# Designing a minibinder for a bacterial sugar N-acetyltransferase

The binder covers a surface built around a strand near the target's N-terminus, flanked by loops, other strands and helices, where aromatic side chains mingle with charged ones. The target is UDP-4-amino-4,6-dideoxy-N-acetyl-beta-L-altrosamine N-acetyltransferase from Bacillales, possibly just one domain of it. All structures and outcomes here are computed, and none has been measured.

Target sequence: MLEFNSYLRSVTEEDLQLIYTWRNSPEIRQLMFNNEEIEWNSHIKWFDYLDSDENSEIKIFIEDKKPRGIVQINKINTYHQTAEWGFYIGDRYKKGLGSLLAYHALNYIFDELNIRKLSAQVLSINDISLKYHNKIGFKQEGLLFQHILREDKLIDVYLFAQFKKNWKYNKQVLLEAFTNG

Starting binder, 73 residues: SEEEEVRAAAAAVLAYAEREGMRAHDALEELFDEIKAAYPGIDFFQPLVYEVERRIRRNPSLHHLMGRMPKRR

Co-folded model of the target and the binder:
């Protein structure tokens, strides 16, 4: 079933080539805050930094025995019980992978990490992510006007949040969509 | 109980990974269907993944089964 056929696992150095390939693909790169191609050296330094950073975690989303995406959890503050997340699907071979990723990631964040408030920042040009965050129960709490300069254009950034207390309800709604859909 | 089956399955995965000389996550994926059949009380694969990773982190002799996986969780 959905719960058994998909899961999150810790990233290891053996995943670095796959993540690099995904991150530099045009369709993923264009939706990142930094849309420039990443050099391999920079990618390794990023992994080494996360390896030492107690306030960040990276998980690989596995579905049907294959890596399908990545979840990055940043700015973990255990005193305030806050964090920020980002994610992408690297292998979009079928519909619904984003919802499966959200199910597993938000369970981990809210239940295992015991986060109270999870934040996300989404570029205004990323319509798919904007709709996705609303679908999985995030609410807009801010808008950063003209925050990103890209190719002589100014891009707004949406600020979203979801609370652990709301994830109980939103999780059930999401699970029922899988069963009925 | 599901918790008992998760612990038993984790031990089996780690033993298999050591015997076959493979990473733990490769063993999890290779044994996926066998685990489902052998441990019918496990409804969610995720707790098994957590338990395998936890055992590796706590036992330095097993660190080679995950490669570099540095976080203390």
């Amino acid at each position: 079933m959905l719960e058994f056929n998909s899961y999150l696992r810790s990233v290891t150095e053996e995943d670095l080539q796959l993540i690099y390939t995904w991150r530099n693909s045009p369709e993923i790169r264009q939706l990142m805050f930094n849309n420039e191609e990443i050099e391999w050296n920079s990618h390794i330094k990023w992994f080494d930094y996360l390896d030492s950073d107690e306030n960040s975690e990276i998980k690989i989303f596995i579905e049907d025995k294959k890596p399908r995406g990545i979840v990055q959890i940043n700015k973990i503050n255990t005193y305030h019980q806050t964090a920020e997340w980002g994610f992408y699907i690297g292998d979009r071979y079928k519909k619904g992978l984003g919802s499966l990723l959200a199910y597993h990631a938000l369970n981990y964040i809210f239940d295992e990490l015991n986060i109270r408030k999870l934040s996300a920042q989404v570029l205004s040009i990323n319509d798919i992510s904007l709709k996705y965050h609303n679908k999985i129960g995030f609410k807009q709490e801010g808008l950063l006007f003209q925050h990103i300069l890209r190719e002589d254009k100014l891009i707004d950034v949406y600020l979203f949040a979801q609370f652990k207390k709301n994830w109980k309800y939103n999780k059930q709604v999401l699970l029922e969509a899988f069963t009925n859909g | 109980s599901e918790e008992e089956e998760v612990r038993a399955a984790a031990a089996a995965v780690l033993a298999y990974a050591e015997r076959e000389g493979m990473r733990a996550h490769d063993a999890l994926e290779e044994l996926f269907d066998e685990i489902k059949a052998a441990y019918p009380g496990i409804d969610f694969f995720q707790p098994l993944v957590y338990e395998v990773e936890r055992r590796i982190r706590r036992n330095p002799s097993l660190h080679h089964l995950m490669g570099r996986m540095p976080k203390r969780r």

Each candidate makes substitutions in the reference, the best binder so far, and is compared with it. The starting binder is the first reference.

## K36F

Problem: What happens when binder Lys36, in helix 2, becomes phenylalanine?

Solution: Predicted binding is reduced, so the reference stays. The new ring rests against target Phe4, as the lysine does, but binder Phe45 loses contact with that residue. The ring may be displacing existing packing instead of adding to it.

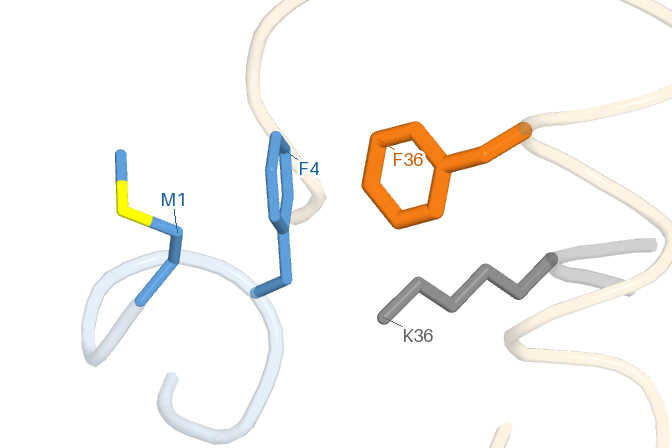
K36F beside target Met1 and Phe4, with the old side chain gray, the new one orange and target residues blue. Only one of the repeated predictions is pictured each time, with dashes for its possible hydrogen bonds; the text follows the consensus of the predictions, so the two can differ.

## R23F/Y50F

Problem: How does the binder fare with phenylalanine at both loop position 23 and helix 3 position 50?

Solution: Predicted binding is essentially unchanged, and neither substitution is kept. Binder Phe23 gives up the arginine's salt bridges to target Glu13 and Glu14 but still touches Glu14. Binder Phe50 lies against target Tyr108 and Glu112, as the tyrosine does. The bridges and the hydroxyl appear dispensable, unless opposing effects cancel.

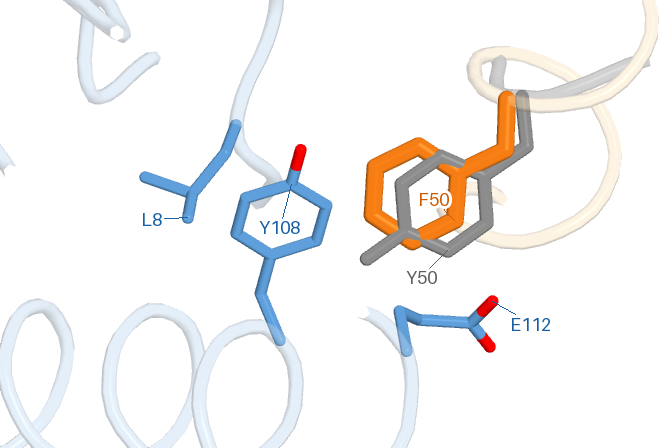
Y50F with target Leu8, Tyr108 and Glu112.

## F45Y

Problem: What does adding a hydroxyl to binder Phe45, in helix 3, do?

Solution: Predicted affinity holds level, and the reference stands. The ring still meets target Phe4 and Tyr7, and its backbone now hydrogen-bonds to that of target Glu3. Binder Ile42 and Arg73 also reach target Phe4 and Ile76, respectively. The added contacts bring no evident benefit.

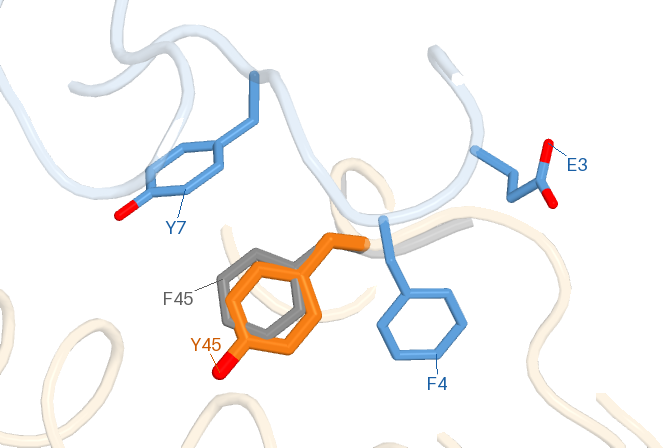
F45Y with target Glu3, Phe4 and Tyr7.

## G67N/K71Q

Problem: What follows from placing asparagine at 67 and glutamine at 71 in the binder's C-terminal loop?

Solution: The pair is predicted to impair binding and is dropped. Both positions only graze the target in the reference. Binder Asn67 remains marginal, and Gln71 has no stable contact. Elsewhere, binder Asp33 loses its salt bridge to target Lys65, while binder Glu53 gains one to target Lys59. These contacts do not clearly explain the decline.

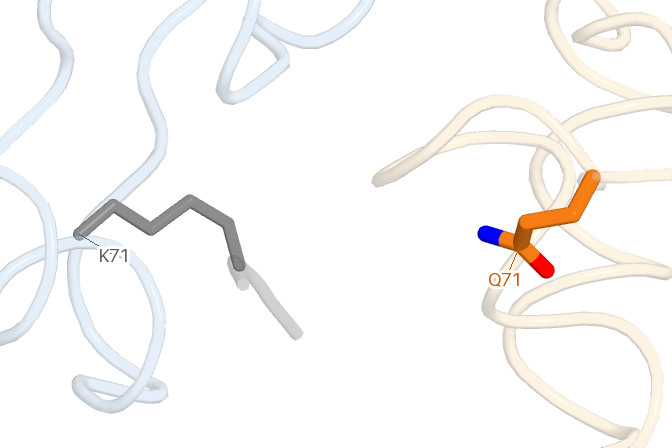
K71Q, with the old binder laid onto the new pose and no target residue near enough to draw.

## E29D/R57Y

Problem: What if binder Glu29, in helix 2, shortens to aspartate while Arg57, in helix 3, becomes tyrosine?

Solution: Predicted affinity falls, leaving the reference in place. Binder Asp29 preserves the hydrogen bond to target Tyr7. Binder Tyr57 loses the arginine's hydrogen bond to target Ser10, though it also removes a positive charge near target Lys59. The lost bond is a plausible cause, but neither substitution is tested alone.

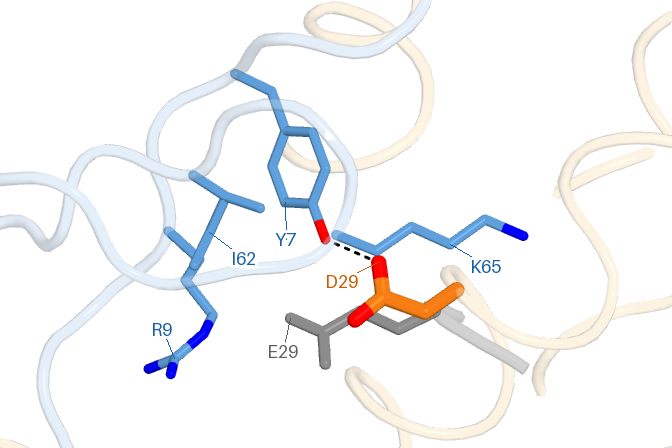
E29D with target Tyr7, Arg9, Ile62 and Lys65.

## E29I

Problem: How does isoleucine compare with glutamate at binder position 29?

Solution: Predicted binding is greatly improved, and this candidate becomes the reference. The hydrogen bond to target Tyr7 gives way to packing against target Lys65. Lysine has a long hydrocarbon stem beneath its charged tip. Isoleucine probably covers that stem while avoiding the cost of stripping water from a carboxylate.

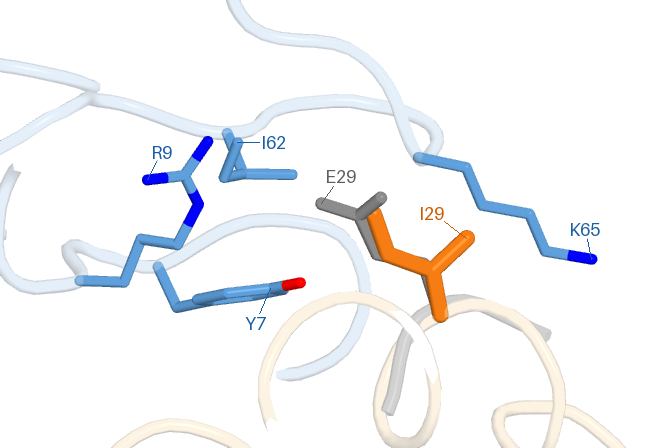
E29I with target Tyr7, Arg9, Ile62 and Lys65.

## E53R/R57H

Problem: What comes of arginine at 53 and histidine at 57 in binder helix 3?

Solution: Predicted affinity falls sharply, and the pair is discarded. In the reference, binder Glu53 hydrogen-bonds to the side chain and backbone of target Ser10 and pairs with target Lys59, while binder Arg57 also bonds to Ser10. The candidate cannot be placed reliably on the target. Reversing the charge at 53 could disrupt this network, though His57 may contribute.

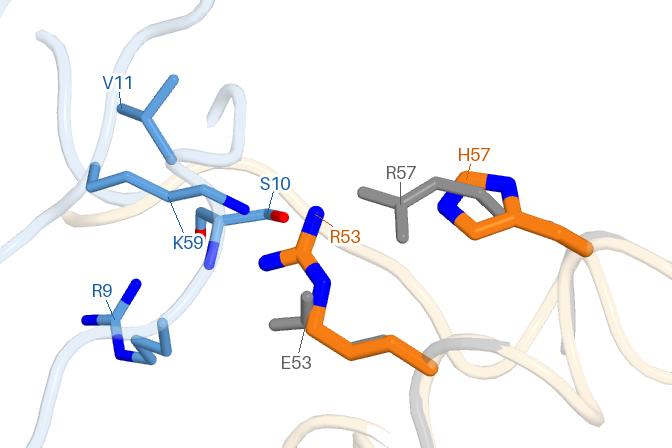
E53R/R57H laid onto the earlier pose, with target Arg9, Ser10, Val11 and Lys59.

## F44M/E53R

Problem: How does arginine at 53 fare alongside methionine at 44, also in binder helix 3?

Solution: Predicted binding is greatly reduced, so the reference remains. Binder Phe44 ordinarily lies against target Glu3, but this candidate has no dependable pose to inspect. Suspicion falls on the recurring E53R, which would replace a hydrogen-bond acceptor and set a positive charge near target Lys59. It is never isolated, however.

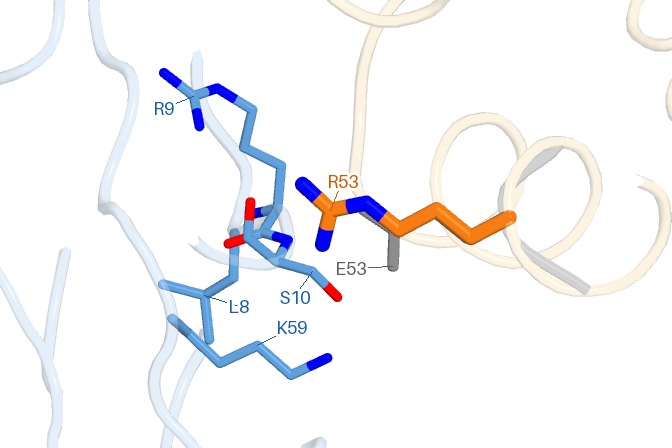
E53R laid onto the earlier pose, with target Leu8, Arg9, Ser10 and Lys59.

## R23K

Problem: What is the effect of exchanging binder loop residue Arg23 for lysine?

Solution: Predicted binding is about the same, and arginine stays. The lysine touches target Glu14 without forming the arginine's salt bridge. Together with R23F/Y50F, this suggests the bridge contributes little, perhaps because water competes for both charges.

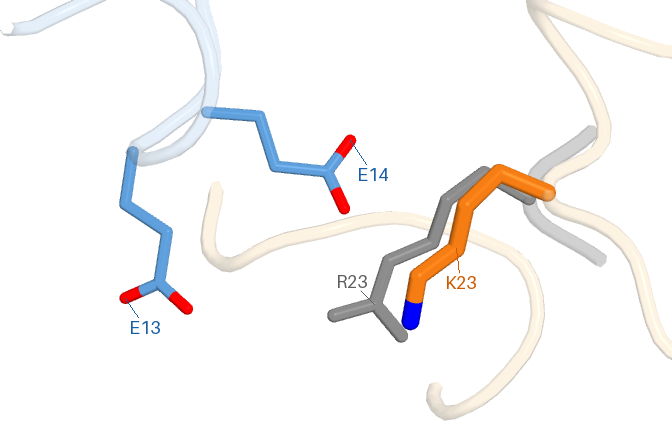
R23K with target Glu13 and Glu14.

## F32V/P70H

Problem: What happens with valine at binder position 32, in helix 2, and histidine at loop position 70?

Solution: Predicted affinity shows no real change, and neither is adopted. Binder Val32 keeps the phenylalanine's contacts with target Phe4 and Lys65 but misses Asn5. Binder His70 loses the proline's faint contact with target Asp51. Binder Arg57 also releases target Ser10, so that hydrogen bond may be less important than E29D/R57Y suggests.

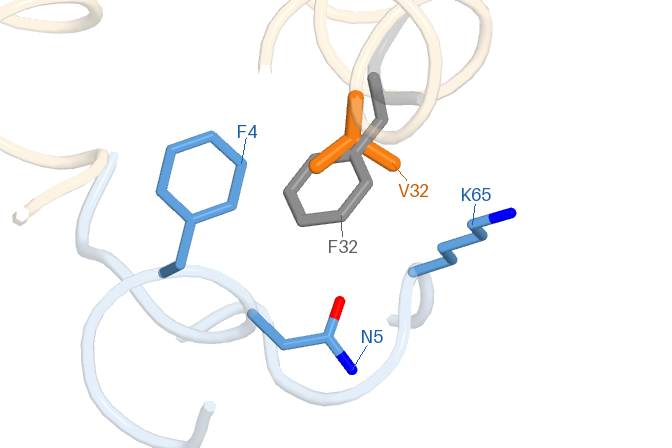
F32V with target Phe4, Asn5 and Lys65.

## H25Y/P47F

Problem: What results from tyrosine at 25, in binder helix 2, with phenylalanine at 47, in helix 3?

Solution: The pair is predicted to improve binding, and both enter the reference. Binder Tyr25 retains the histidine's packing on target Arg9, reaches Thr12 and hydrogen-bonds to the Ser10 backbone. Binder Phe47 only brushes target Glu112, where proline has no lasting contact.

Elsewhere, binder Phe32 meets target Tyr7, binder Lys36 bonds to the target's Phe4 backbone, and binder Asp43 bonds to target Tyr103. Binder Glu53 packs less against target Ser10. The tyrosine's longer reach could explain the gain, but so could a helix 3 adjustment after proline is removed.

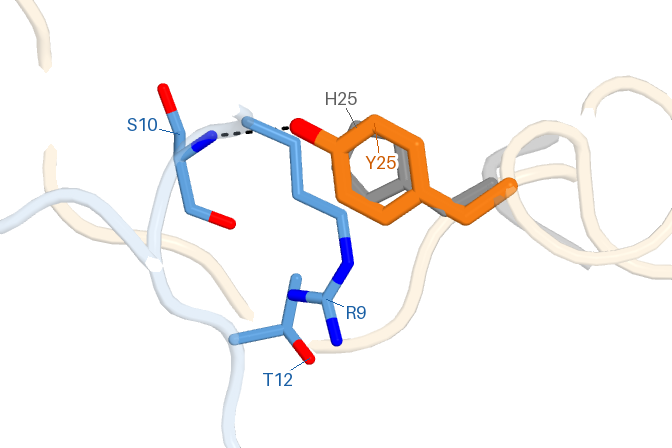
H25Y with target Arg9, Ser10 and Thr12.

## I29Q/R72M

Problem: What if binder Ile29 becomes glutamine and loop residue Arg72 becomes methionine?

Solution: This candidate is far inferior by the score and is set aside. Binder Gln29 still packs against target Lys65 and adds hydrogen bonds to its backbone and to target Tyr7. Binder Met72 loses the arginine's salt bridge to target Glu57. The recently gained contacts of binder Phe32, Lys36 and Asp43 also vanish, although others form. Polarity at 29, the missing bridge or both may be responsible.

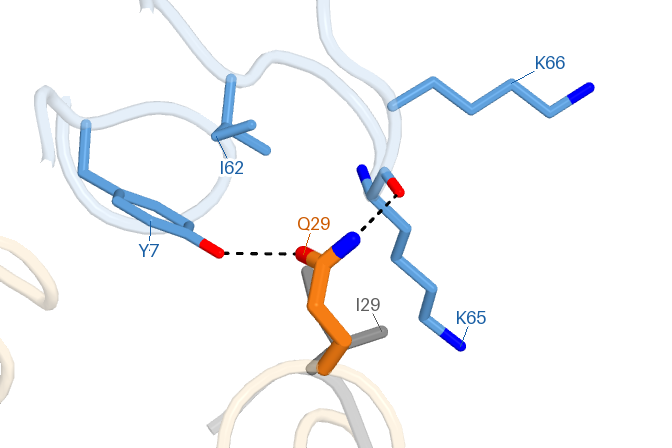
I29Q with target Tyr7, Ile62, Lys65 and Lys66.

## D33N

Problem: What does turning binder Asp33, in helix 2, into asparagine do?

Solution: Predicted affinity falls, so aspartate is retained. The salt bridge to target Lys65 dwindles to a glancing contact. Binder Phe32, Lys36 and Phe45 settle against target Phe4, while the recent contacts of binder Phe32, Lys36 and Asp43 disappear. Because the two side chains are similar in size, charge is probably what matters.

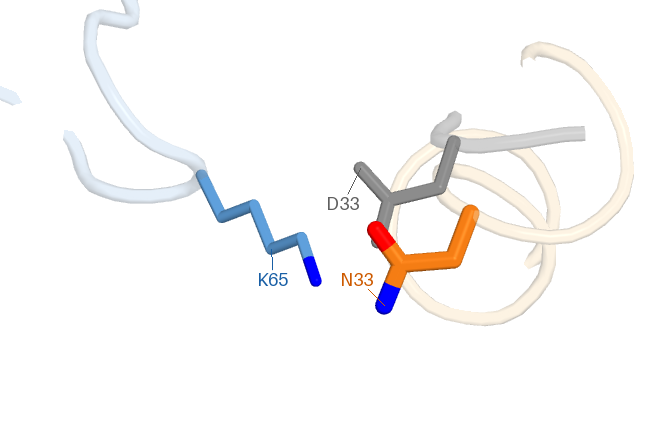
D33N with target Lys65.

## V49W/R68H

Problem: How does the binder respond to tryptophan at 49, in helix 3, and histidine at loop position 68?

Solution: The pair is predicted to impair binding severely and is not kept. No reliable pose emerges. In the reference, binder Val49 sits against target Tyr7 and Arg9, while binder Arg68 lies on target Phe47 and forms salt bridges with Glu13, Asp48 and Asp51. Tryptophan may crowd the strand, and the shorter, mostly neutral histidine is unlikely to satisfy that acidic cluster.

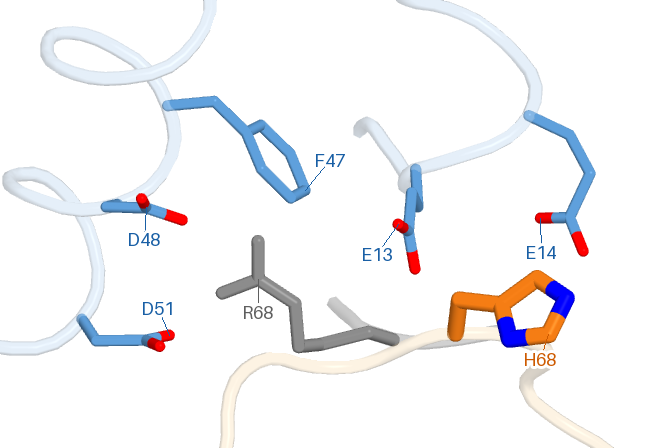
R68H laid onto the earlier pose, with target Glu13, Glu14, Phe47, Asp48 and Asp51.

## I29E/D43E

Problem: What follows from glutamate at both binder position 29 and helix 3 position 43?

Solution: Predicted binding is much reduced, and the reference holds. Binder Glu29 only skims target Tyr7 and Lys65. Binder Glu43 loses the aspartate's hydrogen bond to target Tyr103 and lies against target Met1, near the like charge of Glu3. Binder Arg68 also loses its bridge to target Glu13. Undoing E29I probably costs much, and repulsion at 43 may add to it.

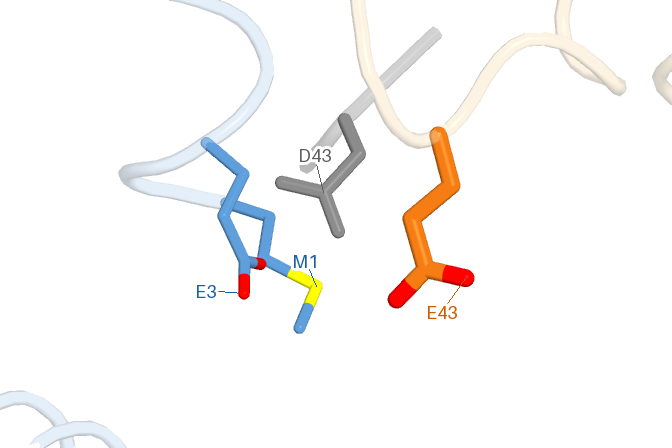
D43E with target Met1 and Glu3, the old binder laid onto the new pose.

## Y25R

Problem: How does arginine compare with tyrosine at binder position 25?

Solution: Predicted affinity drops steeply, so tyrosine stays. The binder adopts a different pose, and Arg25 keeps none of the tyrosine's contacts with target Arg9, Ser10 and Thr12. Both histidine and tyrosine lay a ring against target Arg9, whereas another arginine may be repelled by it.

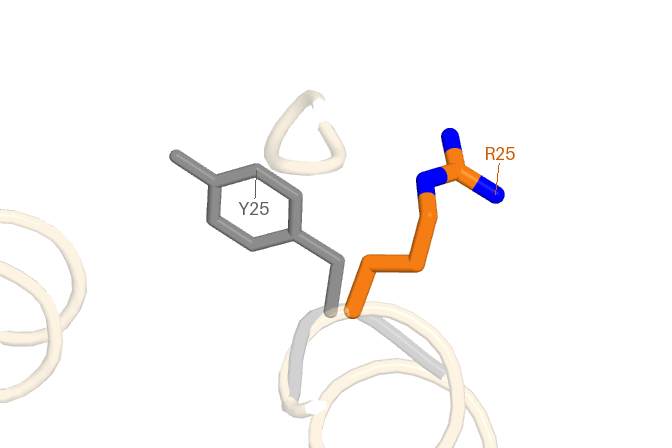
Y25R, with the old binder laid onto the new pose and no target residue within drawing range.

## The resulting design

The best design carries H25Y/E29I/P47F. Its predicted binding is greatly improved over the start, and its interface is modelled with confidence.

Final binder: SEEEEVRAAAAAVLAYAEREGMRAYDALIELFDEIKAAYPGIDFFQFLVYEVERRIRRNPSLHHLMGRMPKRR

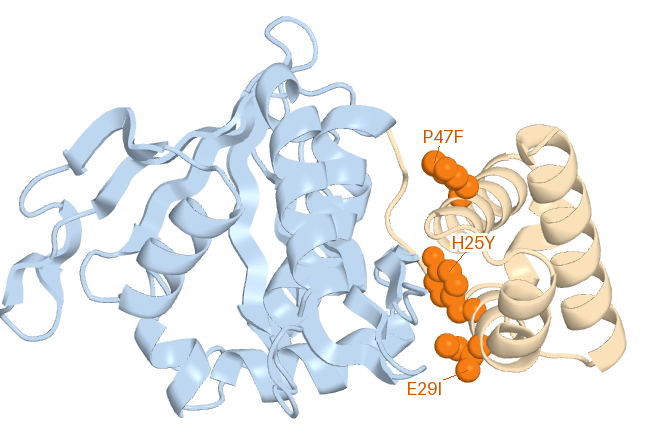
The final complex, with the target pale blue, the binder pale orange and side chains that differ from the start as orange spheres.

## What this target wants

Around target Lys65, the predictions favor a nonpolar side chain at binder position 29, the clearest single gain, and a negative charge at 33.

Along the target strand from Tyr7 to Ser10, they favor an uncharged ring at binder position 25, with tyrosine doing best alongside Phe47. Binder Phe45 and Gln46 also contact this strand. Paired substitutions give less certain support for a compact side chain at binder 49, glutamate at 53 facing target Ser10 and Lys59, and arginine at 68 facing the acidic cluster. Binder Asp43 and Arg72 are likewise worth keeping.

Binder positions 23, 32, 45 and 50 appear to tolerate the substitutions tried. The predictions disfavor arginine at 25, phenylalanine at 36 and asparagine at 33, and probably polar residues at 29, a positive charge at 53 and bulk at 49. Extra hydrogen bonds alone do not ensure better predicted binding.